# Designing a minibinder for a Staphylococcus hyicus SAP domain-containing protein

How do you cover a greasy patch without stranding the polar groups around it? This site on the SAP domain-containing protein from Staphylococcus hyicus mixes hydrophobic side chains with histidines and charged residues. Our 92-residue minibinder meets it with two helices, followed by an acidic tail.

Target sequence: MTEEINHELNAYDILILHMNNKREVGKEITNHHVLIENQINVKRHIDKLIEDDYLFITSNLEITLHYLKVPELKEILRKHKLKLGGNKPELIERIINNIGENSIEAPKVYLSTPKGDR

Starting binder: PTPRERRRRRRRRRIRRRHRRLLPRVMAALQREANSNSNAAPAVSPNMRDLFKEMIEDYQDIQLAELDEREEDDDDDEEEEEEEEEEEEEED

The predicted pose of the binder on its target:
């Protein structure tokens, strides 16, 4: 039997990890009555999950631009004077290929790590 | 059903499956805590299981609603004067 260190995930850690995997930063669910009644600080759990390498935040536009709606993608293109036609994948590709990533307002997203996917 | 509807149904199924698998994992963690803290493990009560089940089900409903909103952000037939579109929406 391997001696577990203090970093083993408890039930709330597992729940919060899976509920926030592939979720926008800032859109965490914090107001569920069970969480409130048990005084669960979702942000603290997320911070612990990130510190312990179960979860991370990505700004990779190939991932994060998919979290925007088509009108939002077109607004980015319009501000940079690019064409607006095409379906969502085409809009995203055009943004990535023609606009510097520092000029793009896209959400950040939580992703689980391989350690967290177990 | 349209390609958009088929994609939505597929993604909804994946969410439901993922949440269905979550409860056993959570319950296993609760059992580990009980075993570690004390051999008299009354800490894992039926009420605790019901609380976590309720949270998981409510969160599933929220994710399904959010997914439906994103999938209805259709790039099929709007904007310009375009309308006929192929089904090229990739899934992540």
């Amino acid at each position: 039997m391997t001696e577990e260190i203090n970093h083993e995930l408890n039930a709330y850690d597992i729940l919060i990890l899976h509920m926030n995997n592939k979720r926008e930063v800032g859109k965490e669910i914090t107001n569920h009555h069970v969480l409130i009644e048990n005084q669960i600080n979702v942000k603290r759990h997320i911070d612990k999950l990130i510190e312990d390498d179960y979860l991370f935040i990505t700004s990779n536009l190939e991932i994060t631009l998919h979290y925007l709606k088509v009108p939002e993608l077109k607004e980015i293109l319009r501000k940079h004077k690019l064409k607006l036609g095409g379906n969502k994948p085409e809009l995203i590709e055009r943004i990535i290929n023609n606009i510097g990533e520092n000029s793009i307002e896209a959400p950040k997203v939580y992703l689980s790590t391989p350690k967290g996917d177990r | 059903p349209t390609p958009r509807e088929r994609r939505r149904r597929r993604r909804r199924r994946r969410i439901r499956r993922r949440h269905r698998r979550l409860l056993p994992r959570v319950m296993a963690a609760l059992q580990r805590e009980a075993n570690s803290n004390s051999n008299a493990a009354p800490a894992v009560s039926p009420n605790m299981r019901d609380l976590f089940k309720e949270m998981i089900e409510d969160y599933q409903d929220i994710q399904l609603a959010e997914l439906d909103e994103r999938e209805e952000d259709d790039d099929d037939d709007e904007e310009e004067e375009e309308e006929e579109e192929e089904e090229e929406e990739e899934e992540d």

Every structure and outcome here is a prediction, and no binding measurements are involved. In each round, a script changes the baseline, the best design so far. Residues belong to the binder unless marked as the target's.

## 1. A29L/E88K

Problem: A29, in helix 1, rests against target N10 and A11, while tail residue E88 has no lasting contact. What does A29L/E88K do?

Solution: It is predicted to impair binding. L29 moves to target I14, displacing V26, and R32 loses its salt bridge to target E8. Leucine may be too bulky here.

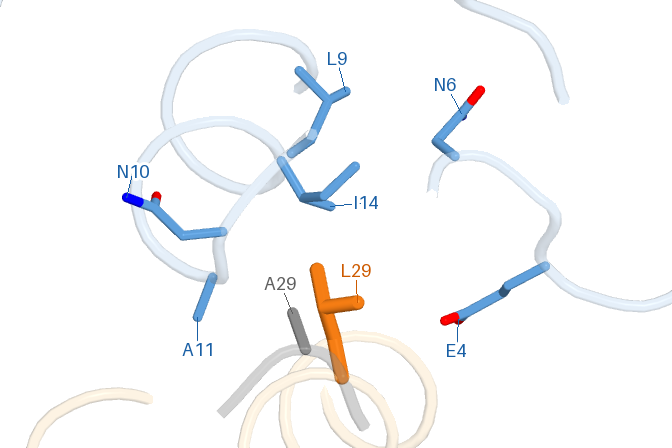
A29L near target N10, A11 and I14, with the old side chain gray, the new one orange and target residues blue. Here and below, any dashes link polar atoms that lie close in one sampled model; a bond that most other predictions lack is treated as absent in the text.

## 2. Y59F/E78D

Problem: Y59, in helix 2, touches target M19 and I29 and hydrogen-bonds to that methionine's backbone. Tail residue E78 is free. How does Y59F/E78D fare?

Solution: Predicted affinity increases, giving a new baseline. The binder shifts: F59 contacts target L15, M19 and H32, while L22 and V26 also reach target L15. Losing the hydroxyl plausibly lets the ring settle into hydrophobic surroundings, though E78D may contribute.

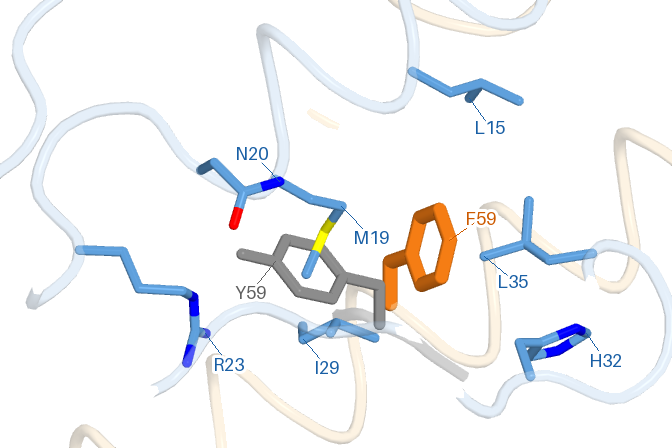
Y59F among target L15, M19, I29 and H32.

## 3. R18S/M48R

Problem: R18, in helix 1, leans on target H18; M48, in helix 2, has no regular partner. What follows from R18S/M48R?

Solution: The modelled interface improves, and both changes are kept. S18 only grazes target H18, as R48 does target Y12, so the contacts leave the gain unexplained.

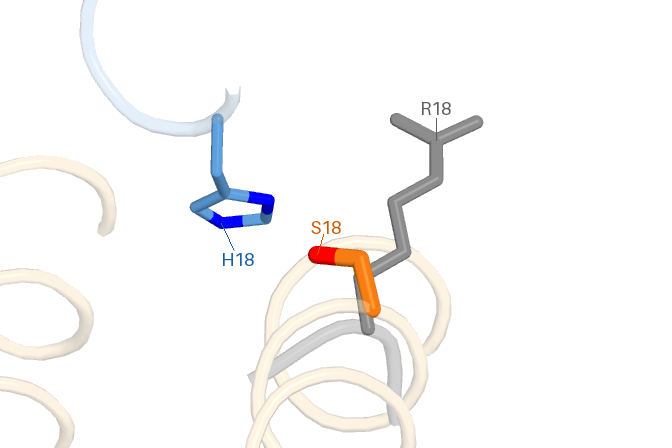
R18S beside target H18.

## 4. L51R/Q63L

Problem: In helix 2, L51 touches target V34 and Q63 touches target M19. What about L51R/Q63L?

Solution: Predicted affinity decreases sharply. R51 finds no partner, L63 meets target L15, and the binder shifts, pulling L22 and V26 off that leucine. The rearrangement probably matters, but either change could cause it.

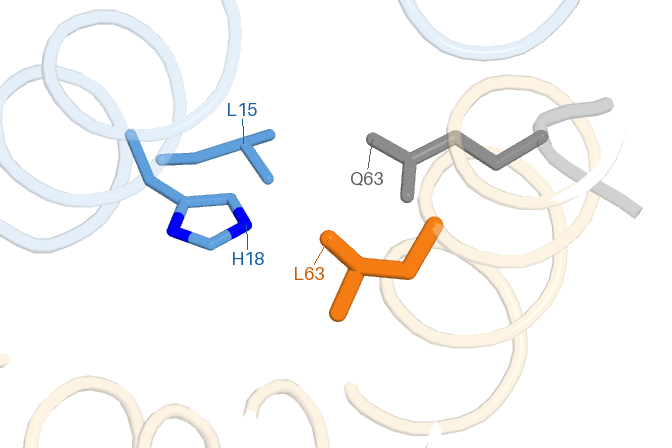
Q63L near target L15 and H18, with the old binder overlaid on the new pose.

## 5. R25K/L51A/F59L/D76R

Problem: R25 touches target I14, L51 target V34, and F59 target L15, M19 and H32. Tail residue D76 is free. What does R25K/L51A/F59L/D76R bring?

Solution: Predicted affinity holds about steady, and the baseline stays. A51 still reaches target V34, and L59 contacts target H18 and M19. Smaller hydrophobic residues seem tolerable at both positions, despite reduced packing around target L15.

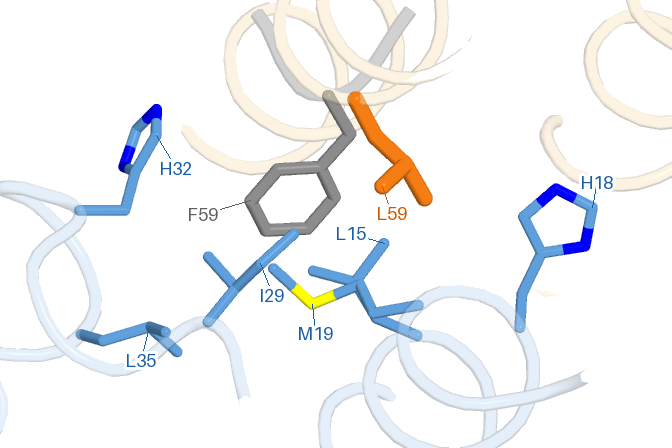
F59L among target L15, H18, M19 and H32.

## 6. H19I/M55A/D61E/Q63L

Problem: H19 hydrogen-bonds to target H18, and M55 spans target L15, H32, V34 and L35. Q63 touches target M19; D61 is unengaged. How does H19I/M55A/D61E/Q63L compare?

Solution: The modelled interface deteriorates. I19 loses contact, and A55 retains only target V34. A missing hydrogen bond and an underfilled patch are both plausible causes.

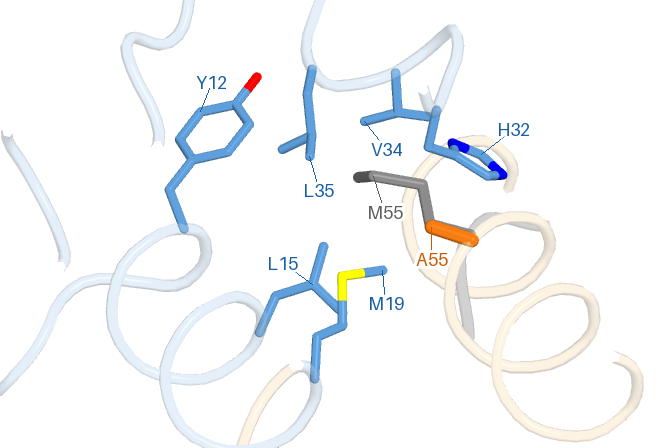
M55A facing target L15, H32, V34 and L35.

## 7. F59L/D76Q

Problem: The baseline still has F59 against target L15, M19 and H32, with D76 free. What happens with F59L/D76Q?

Solution: Predicted affinity is essentially unchanged, so neither is adopted. L59 again contacts target H18 and M19, and Q76 finds nothing. Position 59 apparently does not require an aromatic ring.

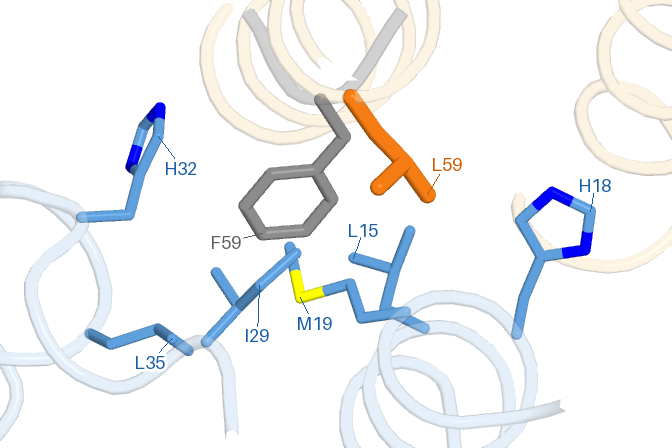
F59L near target L15, H18 and M19.

## 8. L22G/R25K/L30F/I56L

Problem: In helix 1, L22 covers target L15 and H18, R25 target I14, and L30 target A11. I56 meets target L15 from helix 2. What does L22G/R25K/L30F/I56L do?

Solution: It is predicted to impair binding severely. The binder shifts, G22 and F30 hardly reach the target, and H19 releases target H18, although K25 hydrogen-bonds to the backbone of target D117. Glycine, which removes packing and destabilizes helices, is one likely contributor.

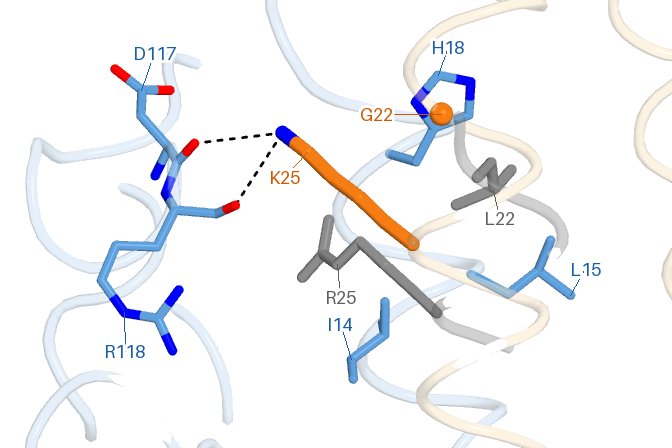
R25K and L22G near target I14, L15, H18 and D117.

## 9. L51K/D74E/D76Y/E79Q

Problem: L51 touches target V34. D74 and E79 brush target K88 and P89, respectively, and D76 is free. Where does L51K/D74E/D76Y/E79Q lead?

Solution: The set is predicted to improve binding and becomes the baseline. K51 keeps target V34 and adds a salt bridge to target E37, a fit arginine missed in round 4. Y76 lies against target V70 and P71, while E74 and Q79 are unengaged. Either new interaction could explain the gain.

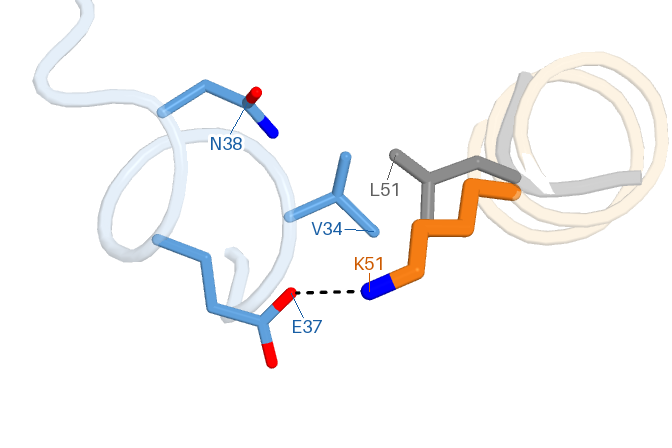
L51K beside target V34, E37 and N38.

## 10. D58A/F59V/D78Y/E81S

Problem: D58 hydrogen-bonds to target H32, F59 contacts target L15, M19 and H32, and tail residues D78 and E81 are free. How does D58A/F59V/D78Y/E81S fare?

Solution: Predicted affinity decreases. A58 cannot make the hydrogen bond, V59 retains only target M19, and L22, V26 and F52 leave target L15. Together, the shorter side chains probably loosen the core.

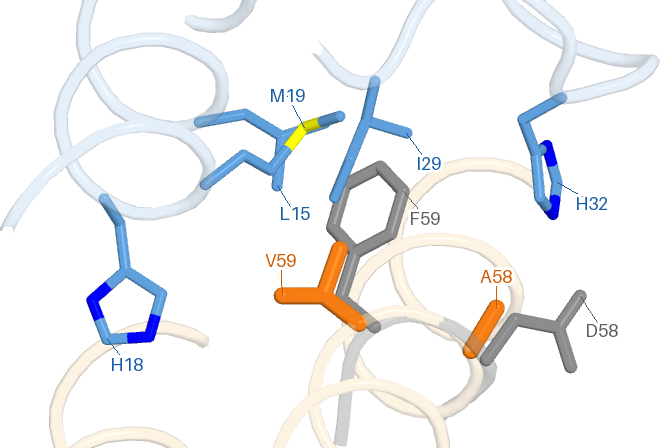
F59V and D58A near target L15, M19 and H32.

## 11. P46Q/E71M

Problem: Neither P46 nor E71, both in helix 2, engages the target. Does P46Q/E71M matter?

Solution: The modelled interface is about as good as before. Both replacements stay out of contact, which likely explains why, and the baseline stands.

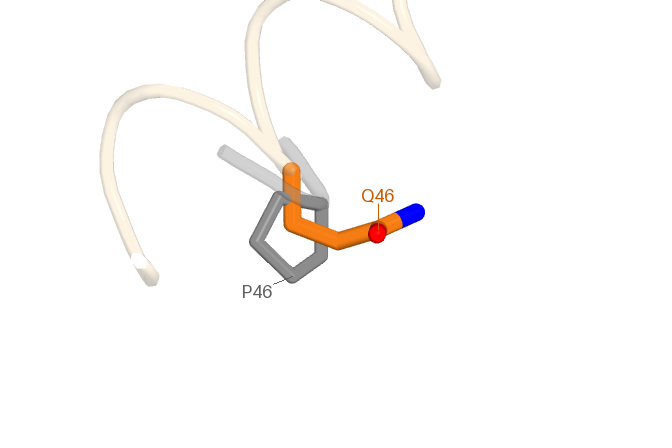
P46Q, with no target residue close enough to draw.

## 12. E80Y/E81Y

Problem: In the tail, E80 skims target K74 and L84, and E81 is free. What comes of E80Y/E81Y?

Solution: Predicted affinity barely moves, and the pair is dropped. Neither tyrosine settles on the target, presumably for lack of a surface within easy reach.

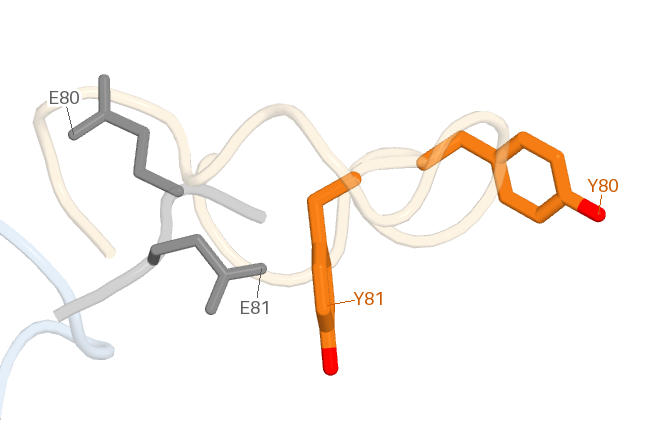
E80Y and E81Y, with the old binder overlaid on the new pose and no target residue close enough to draw.

## 13. F52L/E69W

Problem: In helix 2, F52 covers target A11, Y12 and L15, while E69 grazes target K69. What is the effect of F52L/E69W?

Solution: The modelled interface deteriorates. L52 keeps only target Y12, F59 loses target H32, and W69 remains marginal. Leucine probably covers too little of the patch.

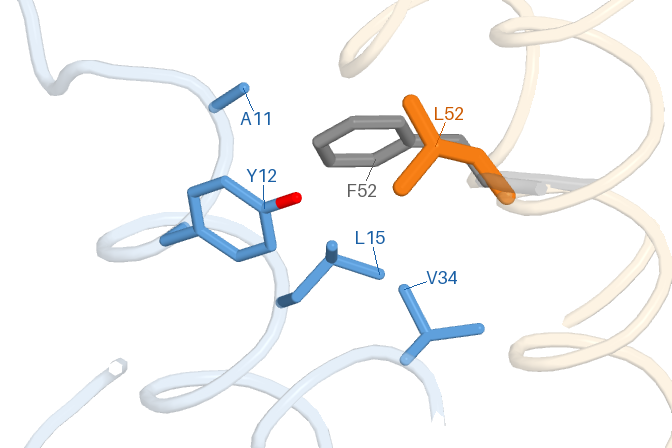
F52L facing target A11, Y12 and L15.

## 14. E82A/E84G

Problem: Tail residues E82 and E84 have no lasting contacts. What does E82A/E84G do?

Solution: Predicted affinity stays level, as does the baseline. The replacements are equally detached, suggesting that these charges contribute little.

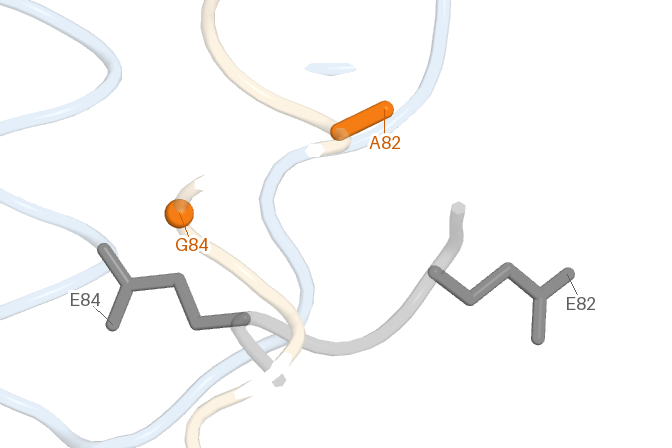
E84G and E82A, with the old binder overlaid on the new pose and no target residue close enough to draw.

## 15. R25H/D58E/E82N/E84R

Problem: R25 now hydrogen-bonds to target N6 and D58 to target H32; E82 and E84 are free. How does R25H/D58E/E82N/E84R compare?

Solution: It is predicted to impair binding. H25 trades target N6 for packing on target I14. E58 keeps its hydrogen bond, but neighboring E54 loses one to target H33. Altered side-chain lengths may disturb this polar rim.

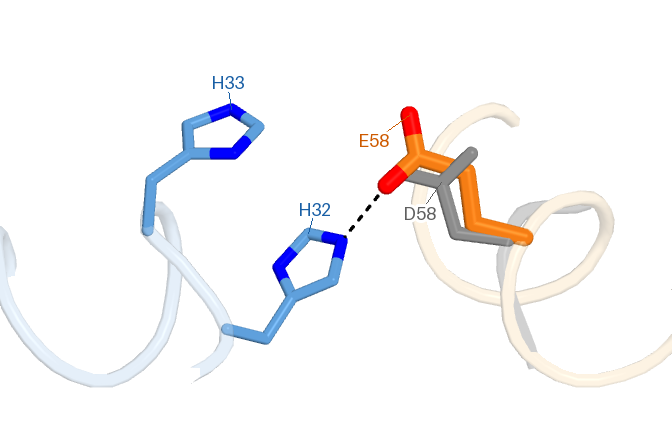
D58E beside target H32 and H33.

## 16. R14Q/M55L

Problem: R14, in helix 1, is unengaged, while M55 spans target Y12, L15, H32, V34 and L35. What about R14Q/M55L?

Solution: Predicted affinity decreases. Q14 stays free, L55 retains only target H32 and L35, and S18 replaces H19 in bonding to target H18. Branched leucine seems to lack methionine's flexible reach.

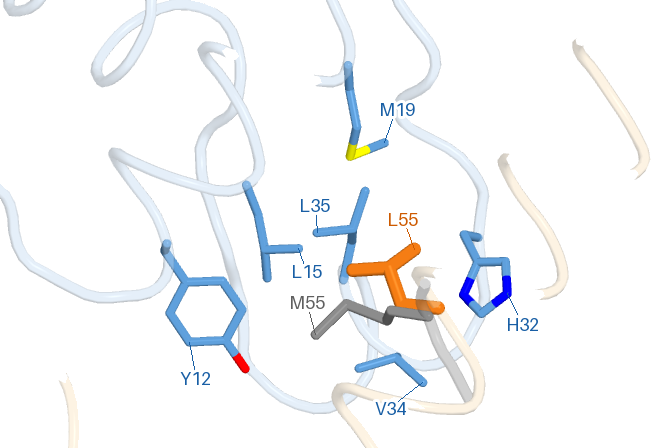
M55L among target Y12, L15, H32, V34 and L35.

## 17. R32N/F52H

Problem: R32, in helix 1, hydrogen-bonds to the backbone of target N6, H7 and L9. F52 covers target A11, Y12 and L15. What follows from R32N/F52H?

Solution: The modelled interface deteriorates drastically, and the binder can no longer be placed reliably. New contacts are therefore unknown. Asparagine may be too short, histidine too polar, or both.

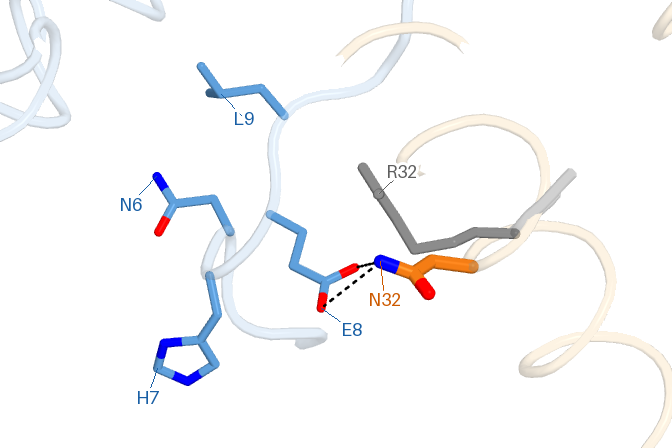
R32N near target N6, H7, E8 and L9.

## 18. R48H/D73E

Problem: R48 grazes target Y12. D73, late in helix 2, touches target K69, hydrogen-bonds to the backbone of target V70 and forms a salt bridge with target K88. What does R48H/D73E do?

Solution: It is predicted to impair binding. H48 loses contact, and E73 keeps the salt bridge but not the backbone bond. Aspartate's shorter length may suit this spot.

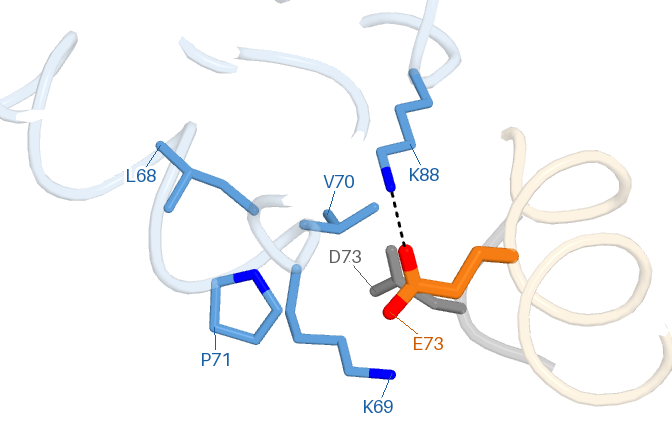
D73E near target K69, V70 and K88.

## What this target wants

The best design comes from round 9 and carries Y59F/E78D, R18S/M48R and L51K/D74E/D76Y/E79Q. Its interface is modelled with confidence, and its predicted binding is far better than the starting binder's.

Final binder: PTPRERRRRRRRRRIRRSHRRLLPRVMAALQREANSNSNAAPAVSPNRRDKFKEMIEDFQDIQLAELDEREEDEDYDDQEEEEEEEEEEEED

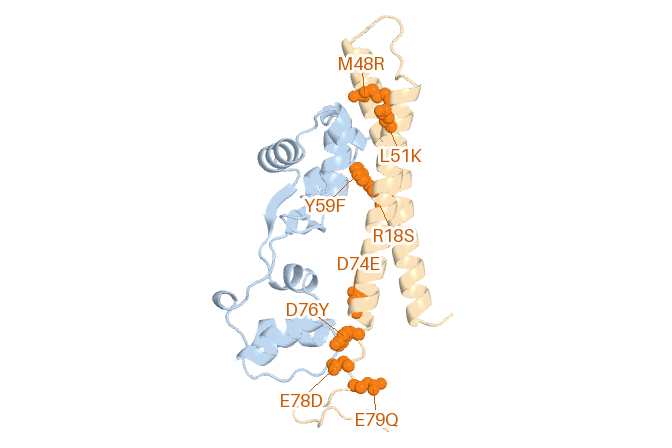
The final complex, with the target pale blue, the binder pale orange and side chains that differ from the start as orange spheres.

Changes always came in groups, so preferences at single positions are inferences. The predictions favor a hydrophobic core around target L15, built from L22, V26, F52, M55, I56 and F59. Position 52 appears to need a large nonpolar ring and 55 a long, flexible chain, while 59 accepts phenylalanine or leucine. Nearby, 29 seems best kept small.

At the rim, they favor polar residues of matching length: H19 for target H18, R25 for target N6, R32 for the backbone around target H7, D58 for target H32 and D73 for target V70 and K88. K51 pairs with target E37, and Y76 covers target V70 and P71.

The models argue against shrinking 22, 52 or 55, or giving up the rim's hydrogen bonds. Changes at tail positions 80 to 84 show no predicted benefit.